Substitutions in an antibody Fv against Meloidogyne graminicola dynein light chain

The surface this Fv covers on the dynein light chain of Meloidogyne graminicola is mostly helical, mixing hydrophobic and charged side chains, with a short stretch of strand and loop from near the N-terminus. All structures and changes in binding described here come from computation, not from measurement.

Target sequence: MTTKMIGNKKITILNSDMSKEMETEAIDCAFLAVIKHTNKLEIANYIQDKFDNKYGKYWCCIVGPPTFASTVRYKPNHHICFNLDQLCILLYKTH

Starting Fv: VH: EVQLVQSGAEVKKPGSSVKVSCKASGGTSDIYLISWVRQAPGQGLEWMGGIIPVFNLANYAQKFQGRVTITADESTSTAYMELSSLRSEDTAVYYCAREELDIPGGVIWGQGTLVTVSS VL: NFMLTQPHSVSESPGKTVTISCTRSSGSIDNNDVYWYQQRPGSAPTTVIYRGNKRPSGVPDRFSGSIDSSSNSASLTISGLKTEDEADYYCQSREGFFSPWVFGGGTKLTVL

In silico complex, binder last:
């Protein structure tokens, strides 16, 4: 678990097997998503669409409060779960 | 189209401070980065720091940490870079550069501001 | 923390093609962002390539960018060289929007 501040936003990586490049992209996309949208579904759709376009289909993105648990099957090296302030974001590629 | 206009050239004494402004016109996004880059005579480009105003987020190169302050006033579309404790090696052209982060496009550069530090 | 290395100078004749390399010292170059800037003598830089291979509006299609993962490098290619292309060229990269910019040392292009 890795915690850092980027400006006034707190980032906590809870679990990740992504490359550093992909991890950075996930965090960058999440920042853009929360600026553009307040609705959690729109945030999730934004991140999913960005990842589908950059890394190929099919990605799933789940956005919720910081206290949810999950188990998902995913393509190795294509999974991250992190908090951006009060949002928990799970992003993974199914295959 | 975005244009960046910087404040005019300055001559400063060692130990003083300089504050350079960078005013944008024509910008279409409120999610943007302003970076400050300097170039000493005959030298390459050196990143000093940047700010993303909508996040109120400034980041600085380690070399300048403690001497540089980057701010923005969104109401006037103006960013500022203040460099303190000036030395002769701070003589350079100081550029601002703007990138809109959420749409396609490149980096737009200001015209540069010559700061000369001499006794 | 990484460095970007460029050749100090390159030269080529008008009408010909030149390629300027930009090699990343650590971590993968096929990361998020590579940018190329042109700086003519006495002028501010201008962007000729952003995000690896994209051209800003107004930049001729004879300017192109590419990434080579095997050599961990980016390249700026300028075809149909014109005398107005004579300038310094800088590559730049970063590890995301919120990370420090890293510049290459610059390459002086001479068109003879």
């Amino acid at each position: 678990m890795t915690t850092k501040m980027i400006g006034n936003k707190k980032i906590t990586i809870l679990n990740s097997d992504m490359s550093k490049e992909m991890e950075t992209e996930a965090i960058d996309c999440a920042f853009l998503a929360v600026i553009k949208h307040t609705n959690k579904l729109e945030i999730a759709n934004y991140i999913q669409d960005k990842f589908d376009n950059k890394y190929g289909k099919y990605w799933c993105c789940i956005v919720g409060p910081p206290t949810f648990a999950s188990t998902v099957r995913y393509k190795p090296n294509h999974h991250i779960c992190f908090n951006l302030d009060q949002l928990c974001i799970l992003l993974y590629k199914t295959h | 189209e975005v244009q960046l206009v910087q404040s005019g050239a300055e001559v400063k004494k060692p130990g003083s401070s300089v504050k350079v402004s960078c005013k944008a016109s024509g910008g279409t996004s409120d999610i943007y980065l302003i970076s400050w880059v300097r170039q000493a005579p005959g030298q390459g480009l050196e990143w000093m720091g940047g700010i993303i105003p909508v996040f109120n987020l400034a980041n600085y190169a380690q070399k300048f940490q403690g001497r540089v302050t980057i701010t923005a006033d969104e109401s006037t579309s103006t960013a500022y870079m203040e460099l303190s404790s000036l030395r002769s090696e701070d003589t350079a052209v100081y550029y601002c550069a703007r990138e809109e982060l959420d749409i396609p496009g490149g980096v737009i550069w200001g015209q540069g501001t010559l700061v000369t530090v001499s006794s | 923390n990484f460095m970007l290395t460029q050749p100090h100078s390159v030269s080529e004749s008008p009408g010909k093609t030149v390629t300027i390399s930009c090699t990343r010292s650590s971590g993968s170059i096929d990361n998020n962002d590579v940018y190329w800037y042109q700086q003519r003598p006495g002028s501010a830089p201008t962007t000729v390539i952003y995000r690896g291979n994209k051209r800003p509006s107004g930049v001729p299609d004879r300017f192109s960018g590419s990434i080579d993962s095997s050599s961990n490098s980016a390249s700026l290619t300028i075809s149909g060289l014109k005398t107005e292309d004579e300038a310094d060229y800088y590559c730049q990269s970063r590890e995301g929007f919120f990370s420090p910019w890293v510049f290459g040392g610059g390459t002086k292009l001479t068109v003879l």

Residues marked heavy or light belong to the antibody, and all others to the target. Numbering is sequential along each chain and follows no antibody scheme. Each trial is compared with the template, the best design so far.

1. Light p.Asn32His and light p.Phe98Val replace a CDR-L1 asparagine that hydrogen-bonds to Lys54 and a CDR-L3 ring that lies against Ile6 and Phe31. The pair scores below the template. No reliable binding arrangement emerges, and neither substitution can be blamed alone.

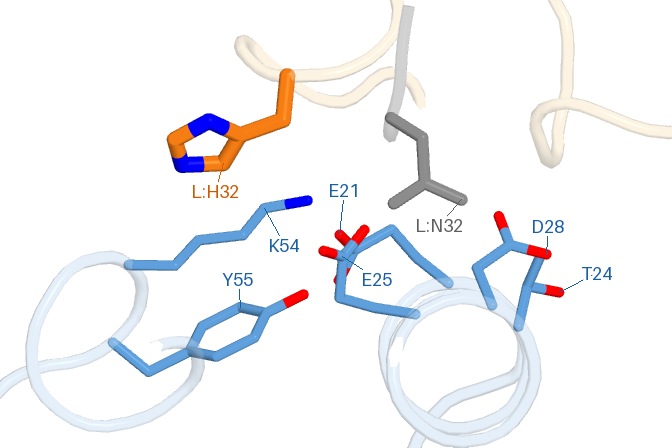
Light p.Asn32His near Glu21, Glu25 and Lys54, with the old side chain gray, the new one orange and target residues blue. These views use one predicted model apiece and draw its polar contacts as dashes; some don't hold up in repeat predictions, and the text doesn't count them.

2. Light p.Gly96Ser alters a CDR-L3 glycine that grazes Thr24 and Asp28, while light p.Phe98Tyr adds a hydroxyl to the ring beside Ile6 and Phe31. The predicted effect is negative. The Fv's placement is uncertain, so contacts cannot explain the result.

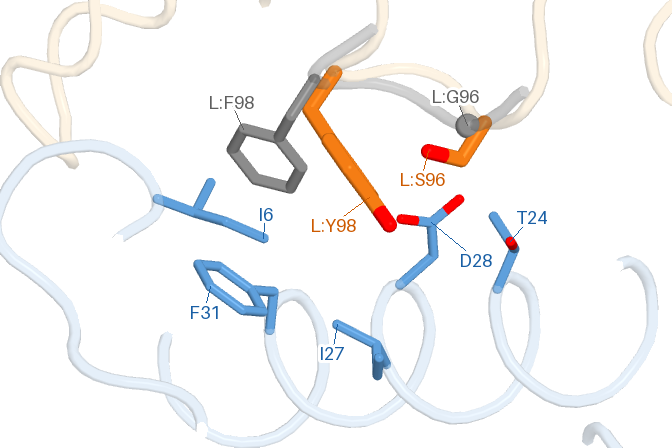
Light p.Gly96Ser and light p.Phe98Tyr, laid onto the template's pose, near Ile6, Thr24, Asp28 and Phe31.

3. Light p.Gly96Ser now comes alone, at the same spot by Thr24 and Asp28. It is computed to be unfavorable, again without a dependable pose. The loop may need glycine's small size or backbone freedom.

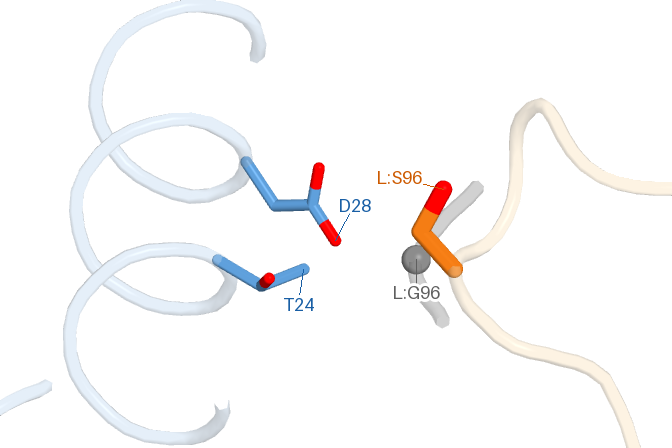
Light p.Gly96Ser beside Thr24 and Asp28.

4. Light p.Gly96Lys puts a long, positive side chain on that glycine near Thr24 and Asp28. It is predicted to diminish binding, and its contacts are unresolved. Since both serine and lysine fall short, even with target acids nearby, room or loop shape probably matters more than charge.

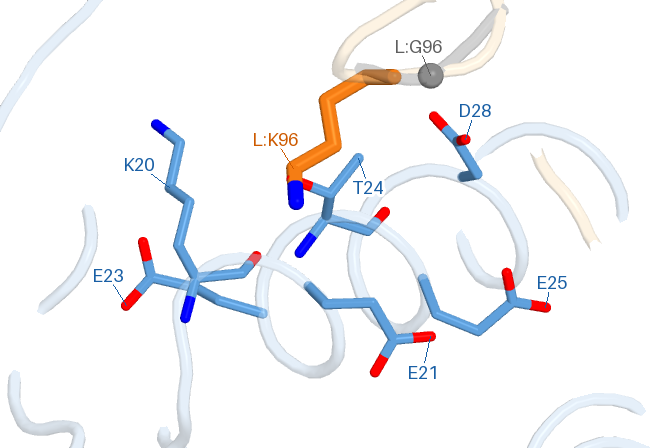
Light p.Gly96Lys, laid onto the template's pose, near Glu21, Thr24, Glu25 and Asp28.

5. Heavy p.Val54Trp enlarges a CDR-H2 residue that rests against Ile35. The variant scores below the template and cannot be placed with confidence. The indole may be too bulky for the space valine occupies.

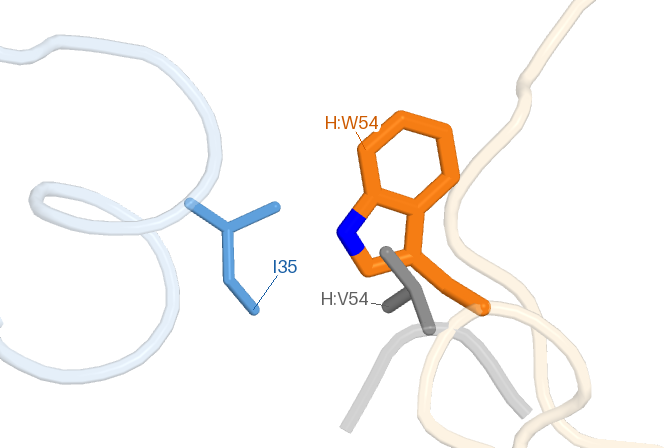
Heavy p.Val54Trp beside Ile35.

6. Heavy p.Asp102Tyr replaces the CDR-H3 acid that forms a salt bridge with Lys36, and light p.Glu95Asp shortens a CDR-L3 acid just within reach of Lys20 and Thr24. Together they are predicted to destabilize the complex. Losing the salt bridge is a plausible cause, but the pose is uncertain and the two effects are not separated.

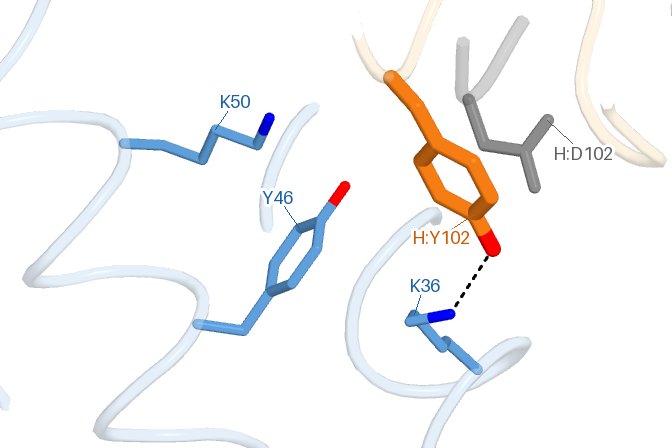
Heavy p.Asp102Tyr near Lys36, Tyr46 and Lys50.

7. Heavy p.Ile31Thr changes a CDR-H1 contact with Ile35, and light p.Phe98Leu changes the contact with Ile6 and Phe31. The combination is computed to be unfavorable and yields no trustworthy arrangement. Both substitutions reduce hydrophobic surface, so either could contribute.

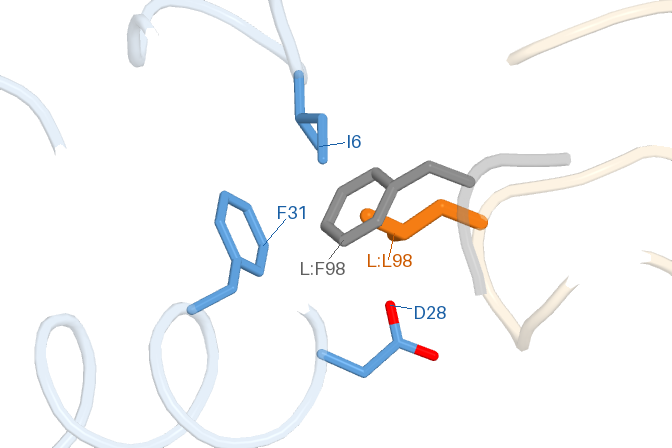
Light p.Phe98Leu near Ile6, Asp28 and Phe31.

8. Heavy p.Phe55Val shrinks a CDR-H2 residue lying against Phe31 and Ile35, while light p.Asp33Tyr replaces a CDR-L1 acid with no lasting target contact. The pair is predicted to boost binding greatly and becomes the template. Heavy Val55 keeps the Ile35 contact, and light Tyr33 hydrogen-bonds to Asp28. Heavy Leu101 now meets Leu32, and heavy Asp102 gains hydrogen bonds with Tyr46 and Lys50, although light Phe98 leaves Phe31. A donor in place of an acid near Asp28 may help, as may a closer fit around valine, but neither is tested alone.

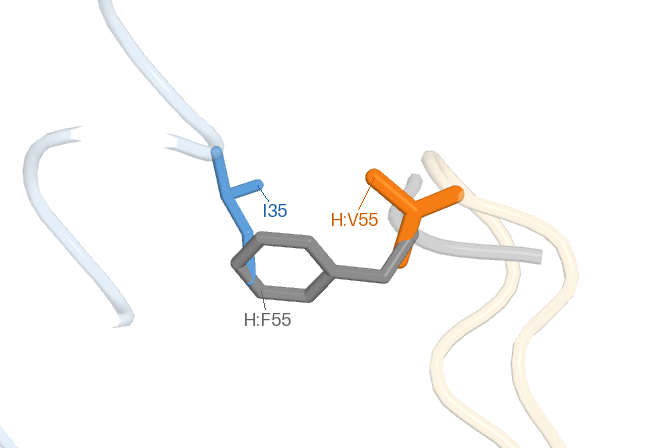
Heavy p.Phe55Val beside Ile35, with the old binder laid onto the new pose.

9. Light p.Phe97Tyr modifies a CDR-L3 residue that touches Asp28, Phe31 and Leu32 and makes a backbone hydrogen bond with Asp28. The predicted effect is negative. Tyrosine keeps all but the Phe31 contact, while light Phe98 loses Ile6. The hydroxyl probably suits this hydrophobic patch poorly, despite new contacts from heavy Ile52 to Phe31 and light Arg51 to Glu25.

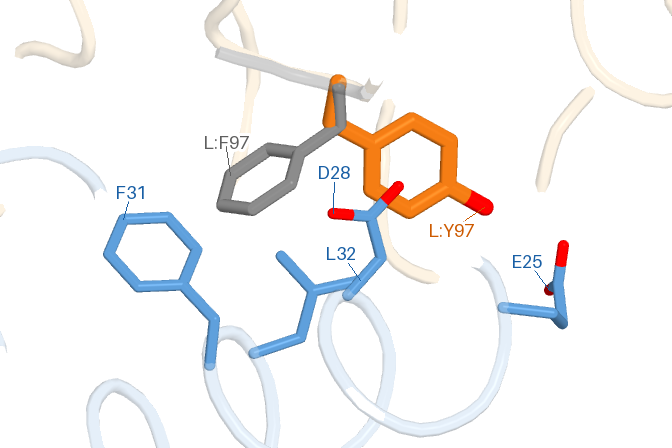
Light p.Phe97Tyr near Asp28, Phe31 and Leu32.

10. Light p.Phe97Ile exchanges the same ring, against Asp28, Phe31 and Leu32, for a branched aliphatic side chain. It scores above the template and is carried forward. Isoleucine preserves all these contacts and the backbone hydrogen bond, and heavy Ile52 also reaches Phe31. A compact, nonpolar residue seems to let both chains share that ring.

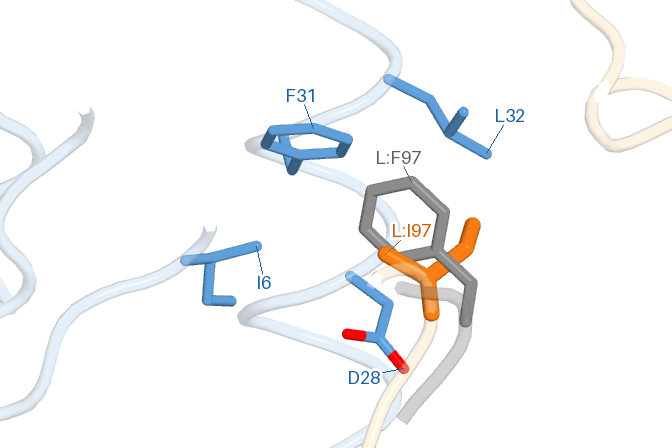
Light p.Phe97Ile near Ile6, Asp28, Phe31 and Leu32.

11. Heavy p.Ile103Met changes a CDR-H3 residue that only brushes Lys50. The predicted effect is about neutral, so the template stays. Methionine makes the same marginal contact, and light Asn32 settles against Glu21. This position probably lies too near the rim for the exchange to matter.

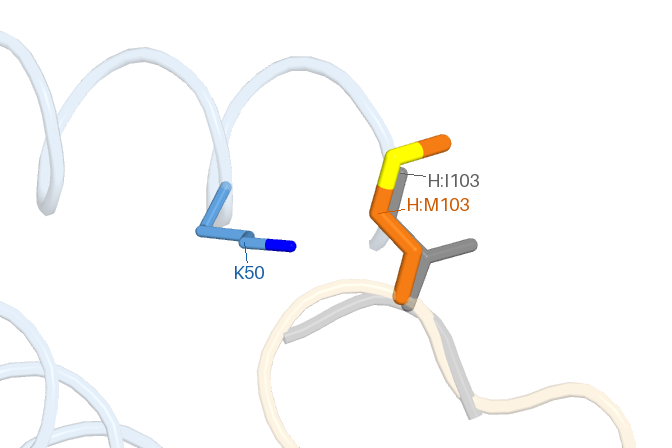
Heavy p.Ile103Met beside Lys50.

12. Heavy p.Asp102Glu lengthens the acid that pairs with Lys36 and Lys50 and hydrogen-bonds to Tyr46. Alongside it, light p.Asn32Arg replaces a hydrogen-bond partner of Glu25, Lys54 and the Glu21 backbone. The variant scores about level with the template and is not kept. Light Arg32 forms salt bridges with Glu25 and Asp28 but approaches the positive Lys54. Heavy Glu102 holds Lys36 and Tyr46 but loses Lys50, and heavy Leu101 leaves Leu32. Gains and losses may cancel.

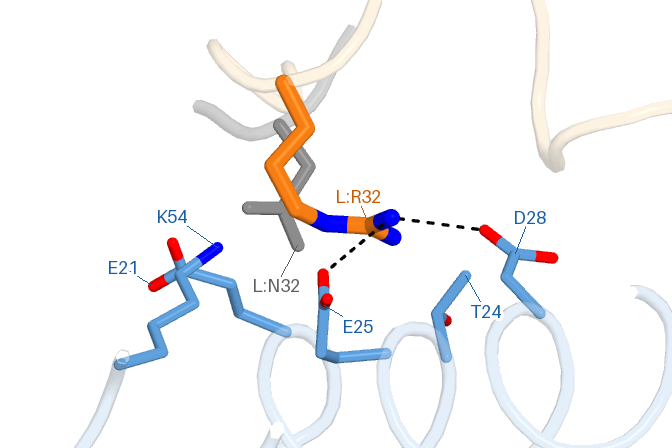
Light p.Asn32Arg near Glu21, Glu25, Asp28 and Lys54.

13. Light p.Tyr33Ser and light p.Ile97Arg replace the tyrosine bonded to Asp28 and the isoleucine against Asp28, Phe31 and Leu32. They are predicted to diminish binding. Light Ser33 has no persistent contact, and light Arg97 gains a salt bridge with Glu25 but loses Phe31. Heavy Ile52 and heavy Leu101 also lose their hydrophobic partners. The added charge pair apparently cannot repay these losses, though each substitution's share is unknown.

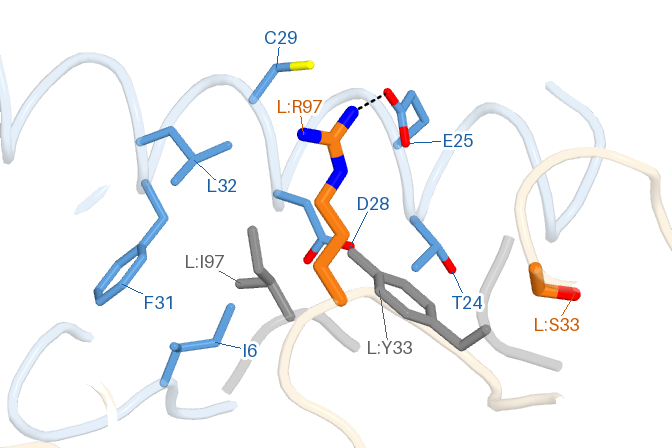
Light p.Tyr33Ser and light p.Ile97Arg near Glu25, Asp28, Phe31 and Leu32.

14. Heavy p.Leu101His puts a polar ring where a CDR-H3 leucine meets Leu32. It is computed to be strongly unfavorable. Histidine fails to engage the target, neighboring heavy Asp102 loses its bonds to Lys36 and Tyr46, and heavy Leu57 leaves Phe31, while the antibody's light chain gains contacts with Thr24 and Glu25. Leucine likely anchors CDR-H3 so that the adjacent acid can reach its partners.

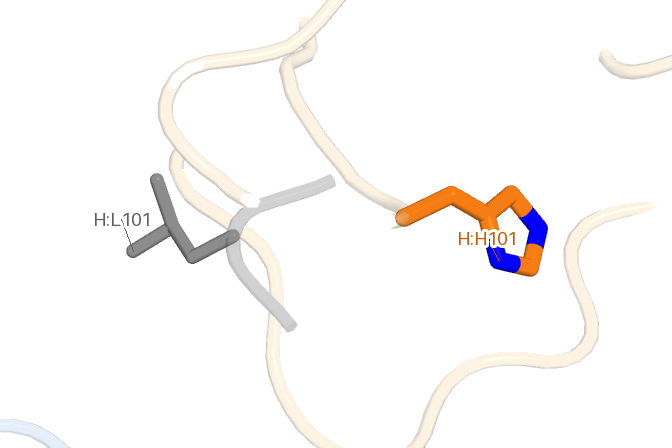
Heavy p.Leu101His, with the old binder laid onto the new pose and no target residue close enough to draw.

15. Light p.Asp30Ser replaces a CDR-L1 aspartate lying close to Glu21. It is predicted to stabilize the complex and joins the template. Serine sits against Glu21, and light Glu95 gains a salt bridge with Lys20. Relief of repulsion between the two acids is the likely reason.

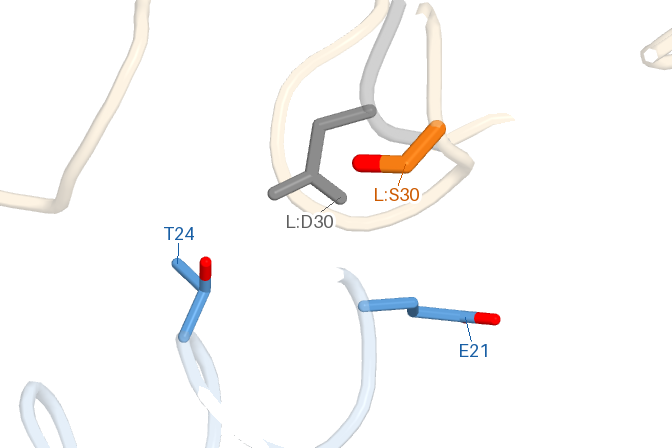
Light p.Asp30Ser beside Glu21 and Thr24.

16. Heavy p.Glu99Arg reverses the charge of a CDR-H3 residue with no consistent target contact. The variant scores far below the template. Arginine finds no target partner either, yet light Ser30 loses Glu21, light Glu95 loses Lys20, and light Arg51 nears the like-charged Lys54. The effect is presumably indirect, perhaps through loop shape or the pairing of the antibody chains.

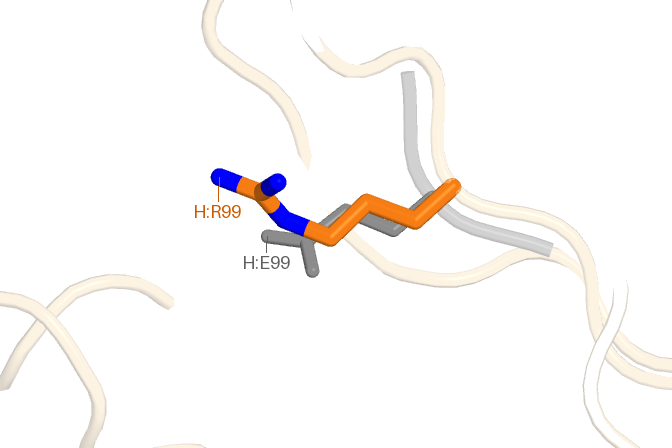
Heavy p.Glu99Arg, with no target residue close enough to draw.

17. Heavy p.Ile52Val trims one carbon from a CDR-H2 side chain that touches Phe31. The predicted effect is negative. Valine makes no stable contact with the target and appears too short to reach the ring.

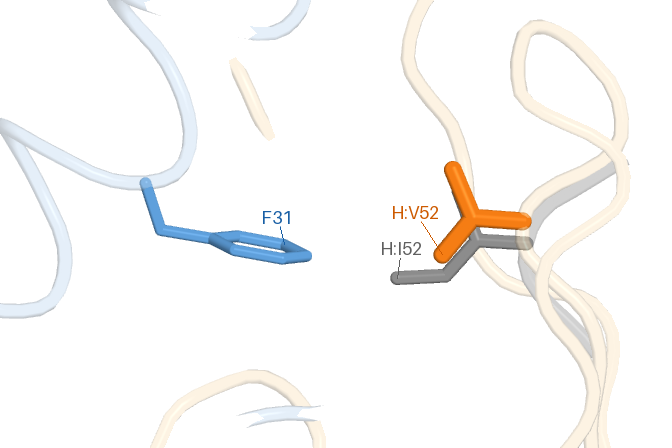
Heavy p.Ile52Val near Phe31.

The best design overall is that of trial 15, carrying heavy p.Phe55Val, light p.Asp30Ser, light p.Asp33Tyr and light p.Phe97Ile. It scores far above the starting Fv, and its interface is predicted with confidence.

Final Fv: VH: EVQLVQSGAEVKKPGSSVKVSCKASGGTSDIYLISWVRQAPGQGLEWMGGIIPVVNLANYAQKFQGRVTITADESTSTAYMELSSLRSEDTAVYYCAREELDIPGGVIWGQGTLVTVSS VL: NFMLTQPHSVSESPGKTVTISCTRSSGSISNNYVYWYQQRPGSAPTTVIYRGNKRPSGVPDRFSGSIDSSSNSASLTISGLKTEDEADYYCQSREGIFSPWVFGGGTKLTVL

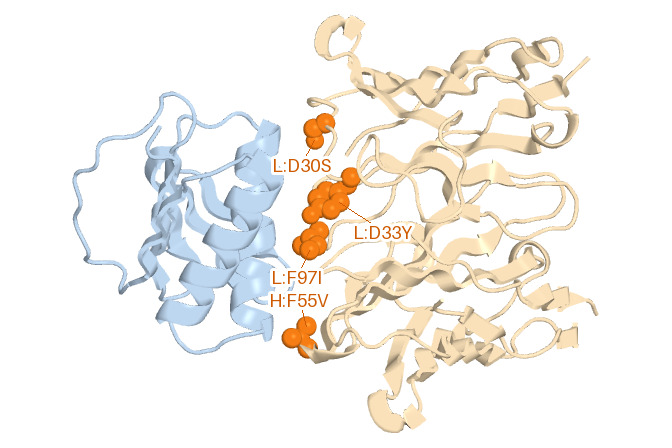
The whole final complex, with the target pale blue, the binder pale orange and side chains that differ from the start as orange spheres.

The predictions favor a binder that covers Phe31, Leu32 and Ile35 with aliphatic side chains of well-matched length. Heavy Ile52, heavy Leu101 and light Ile97 are each supported by single substitutions, while heavy Ile31, Val55 and Leu57 complete the patch. Around it, they favor an acid at heavy 102 for Lys36, Tyr46 and Lys50, an acid at light 95 for Lys20, and neutral polar residues at light 30, 32 and 33 facing Glu21, Glu25 and Asp28. The predicted gain from light Tyr33 is known only in combination with heavy Val55.

The predictions argue against an acid at light 30, polar side chains at light 97 or heavy 101, a shorter residue at heavy 52 and great bulk at heavy 54. They also favor keeping light Gly96 and heavy Glu99, which seem to matter despite little or no direct contact with the target.